Reshaping a nanobody against a DUF7508 protein

The target is a DUF7508 domain-containing protein from Actinomycetota, possibly just one domain of it. Its site combines helical surface with neighbouring loops, and the binder is a 113-residue nanobody.

Target sequence: MGIRLDKPWERLDSDSVSSLQAQLGVYQVADGDGNVLSVGYAGARHPFGIRSALEHEIRLHGKKATLFRYEFTSNYRSRWDELLMLHLHDHGQLPDHQRDEEGRVGRLSPN

Starting nanobody: DVQLVESGGGLVQPGGSLRLSCAASESISNIILMAWYRQGPGEQRELVAVIMSGGNTDYADSVKGRFTISRDNAKNMVYLLMSNLRPEDTAVYYCNRGIRSPWGQGTQVTVSS

In silico complex, binder last:
Amino acid sequence: MGIRLDKPWERLDSDSVSSLQAQLGVYQVADGDGNVLSVGYAGARHPFGIRSALEHEIRLHGKKATLFRYEFTSNYRSRWDELLMLHLHDHGQLPDHQRDEEGRVGRLSPN
Amino acid sequence: DVQLVESGGGLVQPGGSLRLSCAASESISNIILMAWYRQGPGEQRELVAVIMSGGNTDYADSVKGRFTISRDNAKNMVYLLMSNLRPEDTAVYYCNRGIRSPWGQGTQVTVSS
């Protein structure tokens, strides 16, 4: 399927993050086995776009966060919702710290 | 629960076309993911096509280029246009919201020479 963020993983480290363009978008962070730890976005409140968001992810997950991949987009909120829903579809649950989003993106009841 | 009713299946010759319909009992405008799945004889149910609320679509490799998923939010409908059908497309086709949603009865598609 071509709507997932299925680009090759890149190593999540200070050099890789610092070389990113300071743009808005969405991303995934994973452990060394490719298990996704976060599905996130960088919006208007992120001073350096995805770079700022990834720096936070490194602080949040520590040594577990070894891989990342991303997509630049100005439609980051709707794209983030899509990636969350695709993850929920594929795995049955969102990453542990994001389980709060399941009700919103999974919409199990009428409006 | 949103009720989803599949229709439009039938018997068709190889190379033929069908359009499947999925009627929703309520608004689908806020449903992020709508999809078609199929289950062939003795097989597990597999994902065929996905359409996101923003209009982006994706397909299983086996149907890419032959099937088109679309949605009409105003009519609360999701469609699967199937072209150049092959015997291996024979299956019961289901429409679903992707997770924690009951499966409908499906609609049978039979491609027979």
């Amino acid at each position: 399927m071509g709507i997932r963020l299925d680009k090759p993983w890149e190593r999540l480290d200070s050099d890789s993050v610092s070389s990113l363009q300071a743009q808005l978008g969405v991303y995934q962070v994973a452990d060394g086995d490719g298990n996704v730890l976060s599905v996130g976005y960088a919006g208007a409140r992120h001073p350096f776009g995805i770079r700022s968001a990834l720096e936070h992810e490194i602080r949040l997950h520590g040594k577990k966060a070894t891989l990342f991949r991303y997509e630049f987009t100005s439609n980051y909120r709707s794209r983030w919702d899509e990636l969350l829903m695709l993850h929920l579809h594929d795995h049955g649950q969102l990453p542990d710290h994001q389980r709060d989003e399941e009700g919103r993106v999974g919409r199990l009841s009428p409006n | 629960d949103v009720q989803l009713v599949e229709s439009g299946g039938g018997l068709v010759q190889p190379g033929g076309s069908l359009r499947l319909s999925c009627a929703a009992s309520e608004s689908i405008s806020n449903i992020i993911l709508m999809a078609w799945y199929r289950q062939g004889p003795g097989e597990q149910r597999e994902l065929v096509a996905v359409i996101m609320s923003g209009g982006n679509t994706d397909y299983a490799d086996s149907v890419k280029g032959r099937f088109t998923i679309s949605r009409d939010n105003a009519k609360n409908m999701v469609y699967l246009l199937m072209s150049n059908l092959r015997p291996e497309d024979t299956a019961v086709y289901y429409c679903n919201r992707g997770i924690r949603s009951p499966w409908g009865q499906g609609t049978q598609v039979t491609v027979s020479s």

All structures and binding effects here come from computation, and none is an experimental finding. Numbering runs sequentially along each chain, without an antibody scheme. Mutated residues belong to the nanobody, and the partners they touch belong to the target. Each trial builds on the current lead, initially the starting nanobody.

1. What is the verdict on leucine in place of Ile32, arginine in place of Asn56 and methionine in place of Ile99? Ile32 touches target Met85 and Val105, Asn56 grazes Ile3 and Glu82, and Ile99 meets Met85, Leu88 and Gly92. The prediction is strongly detrimental. No reliable pose emerges, perhaps because two hydrophobic contacts change shape at once.

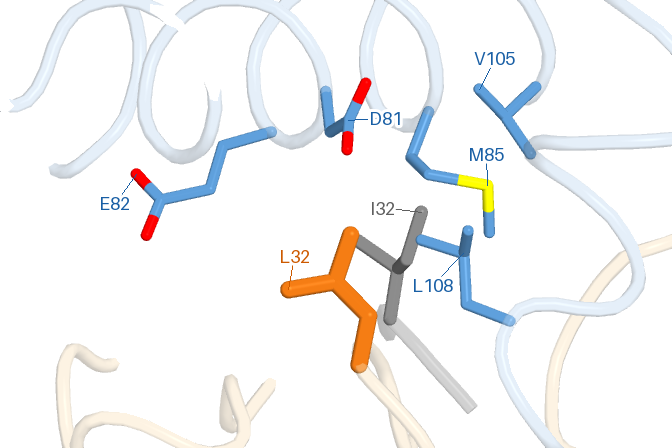
Leucine in place of Ile32 near target Met85 and Val105, with the old side chain gray, the new one orange and target residues blue. The close-ups each come from a single predicted structure, whose polar contacts are dashed; a bond that most other predictions lack is treated as absent in the text.

2. Does affinity rise or fall with aspartate in place of Ile31, phenylalanine in place of Ile32 and aspartate in place of Met52? Ile31 has no steady partner, Ile32 touches Met85 and Val105, and Met52 lies against Ile3, Glu82 and Leu86. Predicted affinity falls sharply. The pose is uncertain, but Asp52 would put negative charge beside Glu82.

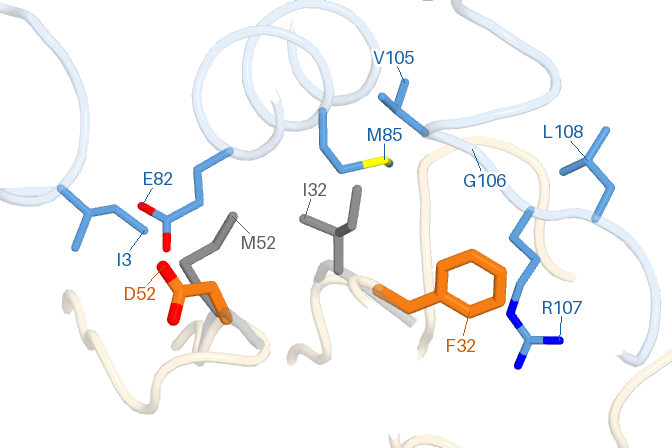
Asp52 and Phe32, overlaid on the earlier pose, near target Ile3, Glu82 and Met85.

3. Could leucine in place of Ile31 and phenylalanine in place of Asn56 cost some grip? Ile31 lacks a regular partner, and Asn56 only brushes Ile3 and Glu82. Yes, the modelled grip loosens. No dependable pose forms, and such sparse contacts do not explain why.

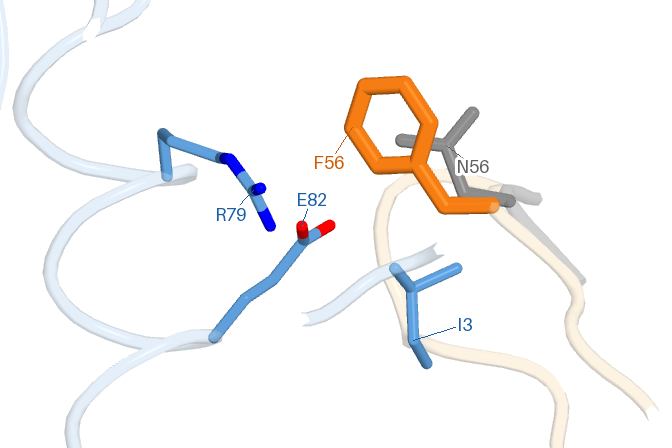
Phe56, overlaid on the earlier pose, near target Ile3, Arg79 and Glu82.

4. What would you estimate for arginine in place of Asn56, asparagine in place of Arg97 and threonine in place of Ser101? Asn56 skims Ile3 and Glu82, Arg97 touches Leu108 and hydrogen-bonds to the Gly106 and Arg107 backbone, and Ser101 has no steady contact. Binding likely improves greatly, and this becomes the current lead. Arg56 forms salt bridges with Glu71 and Glu82, despite lying against the like-charged Arg79. Asn97 keeps the Gly106 bond and Leu108 contact and adds Met85, while Thr101 stays free. Either the charge pairing or the compact asparagine could be responsible.

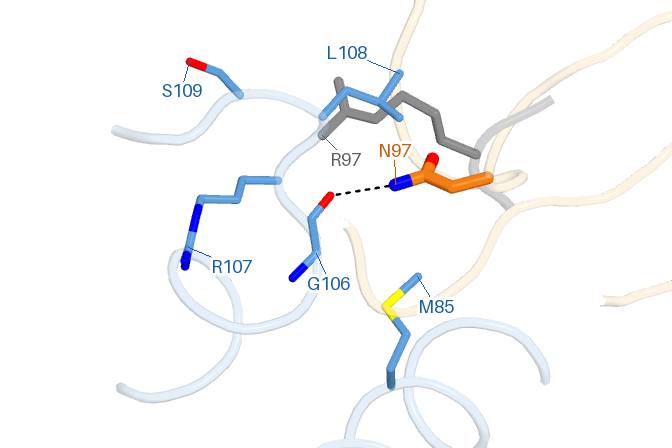
Asparagine in place of Arg97, near target Met85, Gly106 and Leu108.

5. Do arginine in place of Leu33 and serine in place of Gly98 cost us anything? Leu33 rests against Met85 and His89, and Gly98 grazes His89. Yes, much predicted binding is lost. The model cannot settle on a pose, plausibly because a charge enters a close-packed patch or serine crowds it.

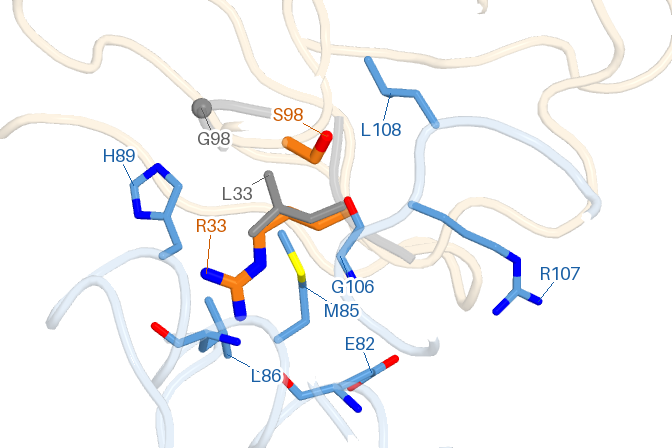
Arg33 and Ser98, overlaid on the earlier pose, near target Met85 and His89.

6. What is the verdict on leucine in place of Ile31, phenylalanine in place of Leu33 and isoleucine in place of Val50? Ile31 now touches Leu108, Leu33 meets Met85 and His89, and Val50 meets Ile3. The computed effect is strongly detrimental. All three keep their partners, but the nanobody's Ile32 loses Glu82 and its Asn97 loses the Gly106 bond. Extra bulk may nudge these neighbours out of position.

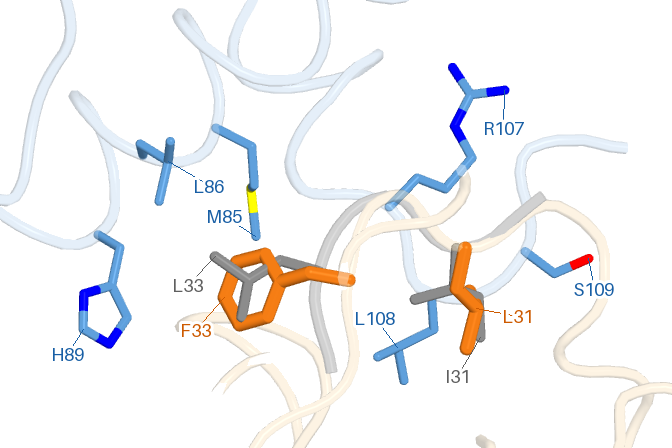
Phe33 and Leu31 near target Met85, His89 and Leu108.

7. Is affinity gained or lost with isoleucine in place of Met52 and valine in place of Asp58? Met52 contacts Ile3, Glu82 and Leu86, while Asp58 touches Ile3 and forms a salt bridge with Arg4. The predicted loss is large. The nanobody adopts a different pose, with both new residues against Asp81 and Val58 also on Met85. The old pair may help fix its orientation.

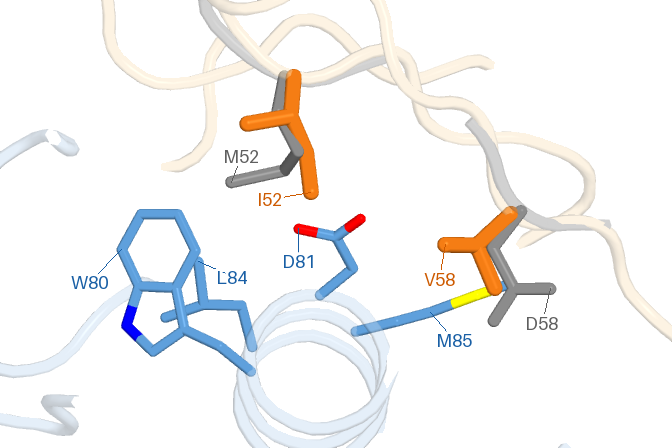
Ile52 and Val58 near target Asp81 and Met85, with the old binder overlaid on the new pose.

8. Could isoleucine in place of Val50 and phenylalanine in place of Met52 weaken the grip? Both old residues touch Ile3, and Met52 also reaches Glu82 and Leu86. Yes, it is expected to loosen. Those partners remain and the nanobody's Ile99 gains Met85, but its Ile32 loses Glu82, Leu33 loses His89 and Arg56 loses Glu71. Larger side chains probably disturb the surrounding fit.

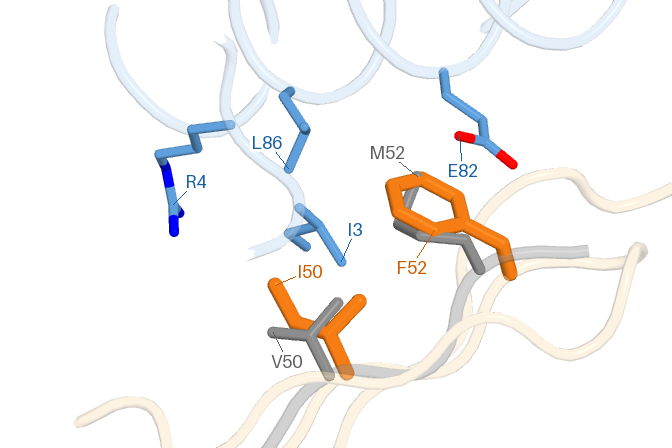
Phe52 and Ile50 near target Ile3, Glu82 and Leu86.

9. How would you expect leucine in place of Arg56 and threonine in place of Asn96 to affect binding? Arg56 pairs with Glu71 and Glu82 beside Arg79, and Asn96 just reaches Leu108. They likely impair it severely. No convincing pose remains. Leucine cannot make the salt bridges, though Thr96 may share the blame.

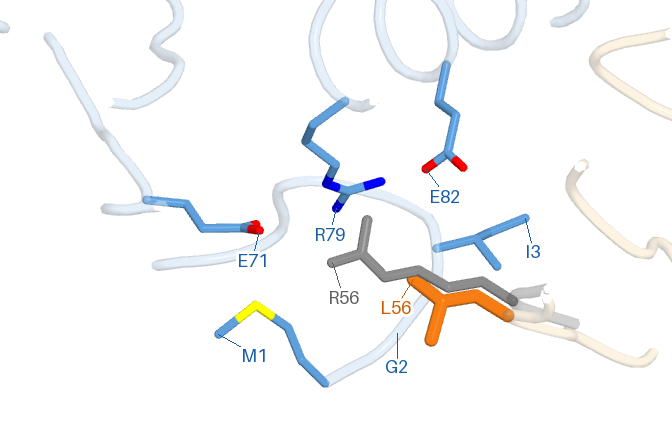
Leucine in place of Arg56, near target Glu71, Arg79 and Glu82.

10. Is there a cost to glutamine in place of Val50 and tyrosine in place of Met52? Both old residues lie against Ile3, with Met52 extending to Glu82 and Leu86. Yes, a heavy one is predicted. The pose becomes uncertain, possibly because larger, more polar groups suit Ile3 and Leu86 poorly.

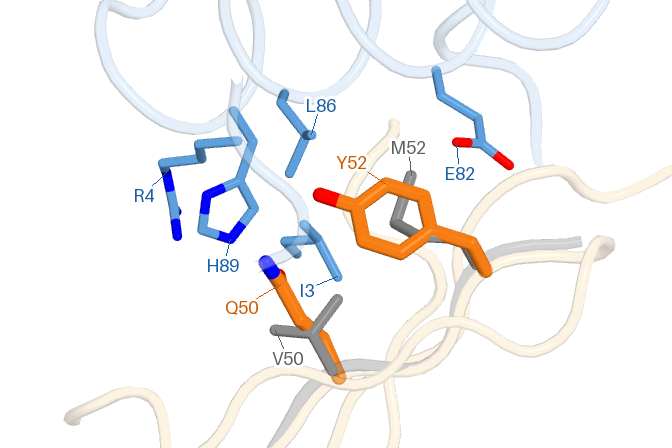
Tyr52 and Gln50, overlaid on the earlier pose, near target Ile3 and Leu86.

11. What is the verdict on tyrosine in place of Met52, glutamate in place of Arg56 and glutamine in place of Arg100? Met52 meets Ile3, Glu82 and Leu86, Arg56 pairs with Glu71 and Glu82, and Arg100 touches Leu108. They are predicted to be highly detrimental. No trustworthy pose appears. Glu56 would face two acids, and tyrosine may crowd its site.

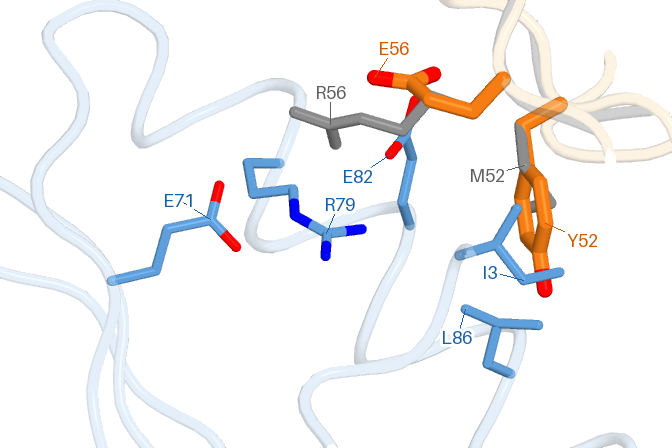
Tyr52 and Glu56, overlaid on the earlier pose, near target Ile3, Glu71 and Glu82.

12. Which way does affinity move with threonine in place of Ile31 and phenylalanine in place of Ile99? Ile31 touches Leu108, and Ile99 touches Leu88. Predicted affinity rises, and this becomes the current lead. Thr31 keeps its contact and adds a hydrogen bond to the Leu108 backbone, while Phe99 spans Leu88, Glu102 and Gly106. The nanobody's Leu4 also reaches Leu108, and its Glu26 hydrogen-bonds to Ser109. These gains seem to outweigh Arg56 losing Glu82 and the nanobody's Arg100 nearing target Arg99.

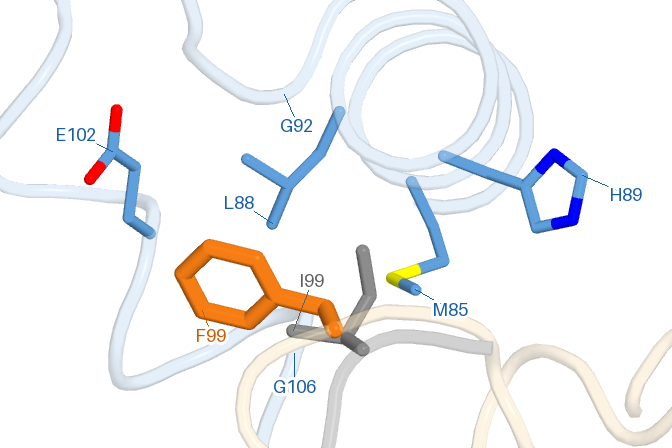
Phenylalanine in place of Ile99, near target Leu88, Glu102 and Gly106.

13. Could valine in place of Ile28 and glutamate in place of Asp58 cost any grip? Ile28 brushes Leu108, and Asp58 rests against Ile3. Yes, the modelled grip loosens greatly. No pose is well defined, and the contacts offer little explanation for so large an effect from conservative mutations.

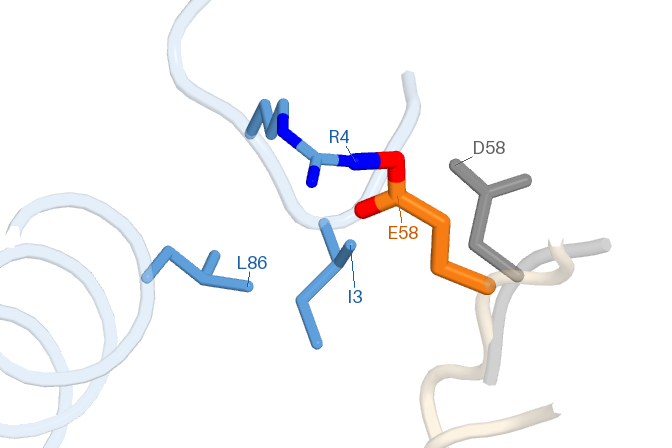
Glutamate in place of Asp58, near target Ile3 and Arg4.

14. What is your estimate for isoleucine in place of Leu33 and lysine in place of Met52? Leu33 contacts Met85 and His89, and Met52 contacts Ile3, Glu82 and Leu86. Binding is likely much impaired, and the model finds no clear pose. Lysine might pair with Glu82, but it would bring charge against two hydrophobic residues, while isoleucine's earlier branch may fit poorly.

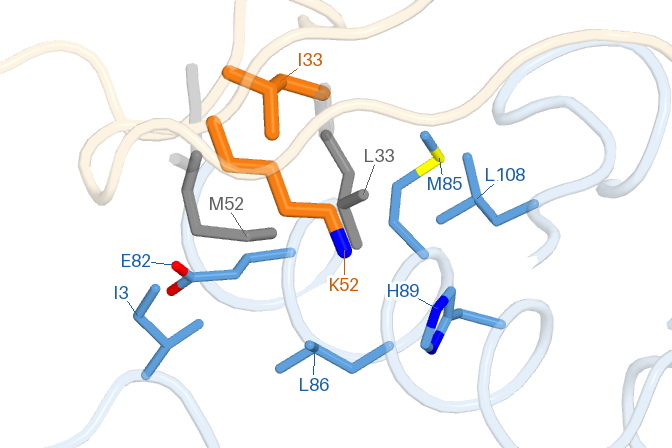
Lys52 and Ile33 near target Ile3, Glu82, Met85 and Leu86.

15. Do leucine in place of Ile32 and leucine in place of Phe99 cost anything? Ile32 touches Asp81, Glu82, Met85 and Val105, and Phe99 covers Leu88, Glu102 and Gly106. Yes, computed binding drops steeply. Leu32 keeps only Asp81 and Val105, and Leu99 meets only His89. The nanobody's Arg56 trades Glu71 for Glu82 and its Arg100 gains Gly106, but its Leu4 and Glu26 lose their partners. Shape appears to matter beyond hydrophobicity alone.

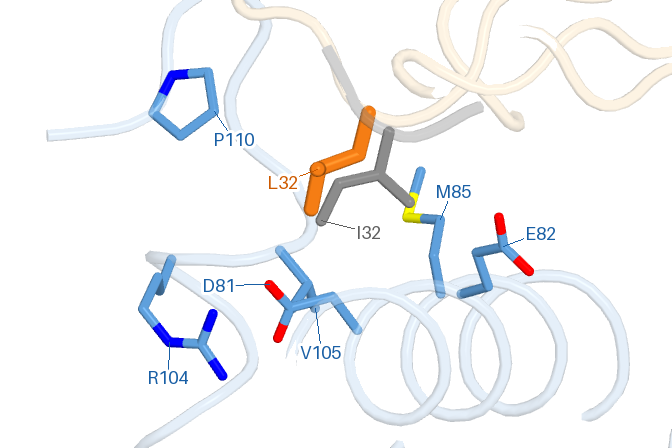
Leucine in place of Ile32, near target Asp81, Met85 and Val105.

16. What is the verdict on arginine in place of Ser53 and glycine in place of Arg56? Ser53 grazes Glu82, and Arg56 pairs with Glu71 while pressing against Arg79. The prediction is beneficial, making this the current lead. Arg53 forms a salt bridge with Asp81, and Gly56 merely brushes Ile3. Relocating the charge may preserve an attraction while removing repulsion from Arg79.

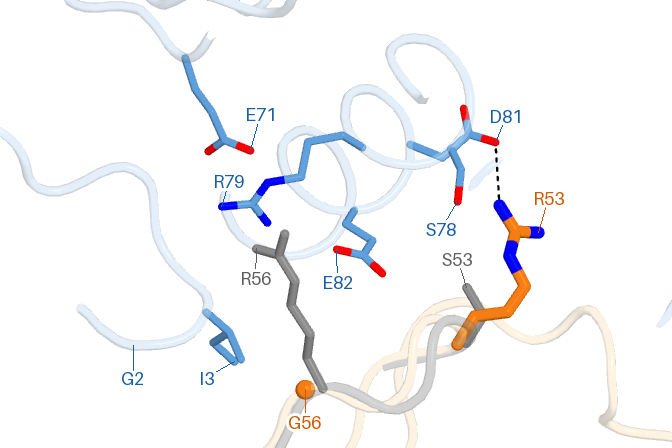
Arg53 and Gly56 near target Glu71, Arg79 and Asp81.

17. Does the nanobody gain or lose affinity with proline in place of Val50 and tyrosine in place of Arg53? Val50 touches Ile3, and Arg53 pairs with Asp81. It is predicted to lose a great deal. No credible pose results. Tyrosine cannot keep the salt bridge, and proline may distort the nanobody's strand.

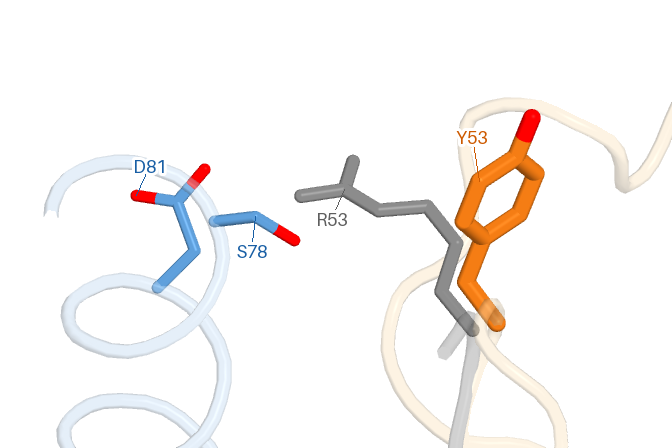
Tyr53, overlaid on the earlier pose, near target Ser78 and Asp81.

The best design comes from trial 16, with a confidently modelled interface and far better predicted binding than the start. It carries the mutations Thr31, Arg53, Gly56, Asn97, Phe99 and Thr101.

Final nanobody: DVQLVESGGGLVQPGGSLRLSCAASESISNTILMAWYRQGPGEQRELVAVIMRGGGTDYADSVKGRFTISRDNAKNMVYLLMSNLRPEDTAVYYCNNGFRTPWGQGTQVTVSS

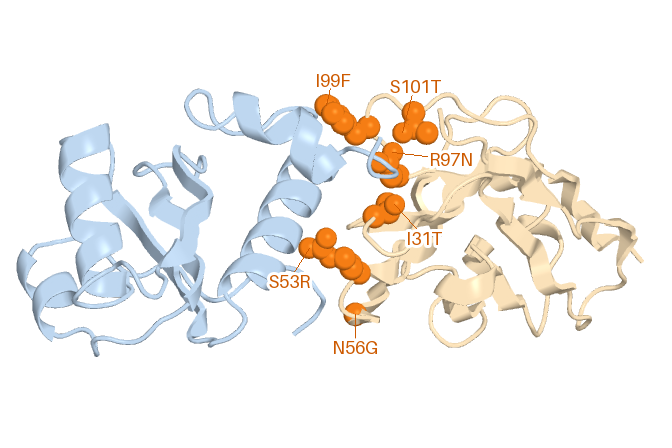
The final complex, with the target pale blue, the nanobody pale orange and side chains that differ from the start as orange spheres.

So what does this target want? Mutations always came in groups, so single-position preferences are inferences. The predictions favor closely fitted hydrophobic side chains at the centre: the nanobody's Ile32 and Leu33 over target Met85, Val50 and flexible Met52 against target Ile3, and aromatic Phe99 across target Leu88, Glu102 and Gly106. They favor small polar residues, Thr31 and Asn97, bonding to the target backbone at Leu108 and Gly106, with the nanobody's Tyr37 bonding to His89 and Glu26 to Ser109. At the edges, they favor Arg53 opposite target Asp81, combined with glycine at position 56, and Asp58 opposite target Arg4. They disfavor charge or added bulk at positions 32, 33, 50 and 52, where even conservative replacements appear only in variants predicted to bind less well.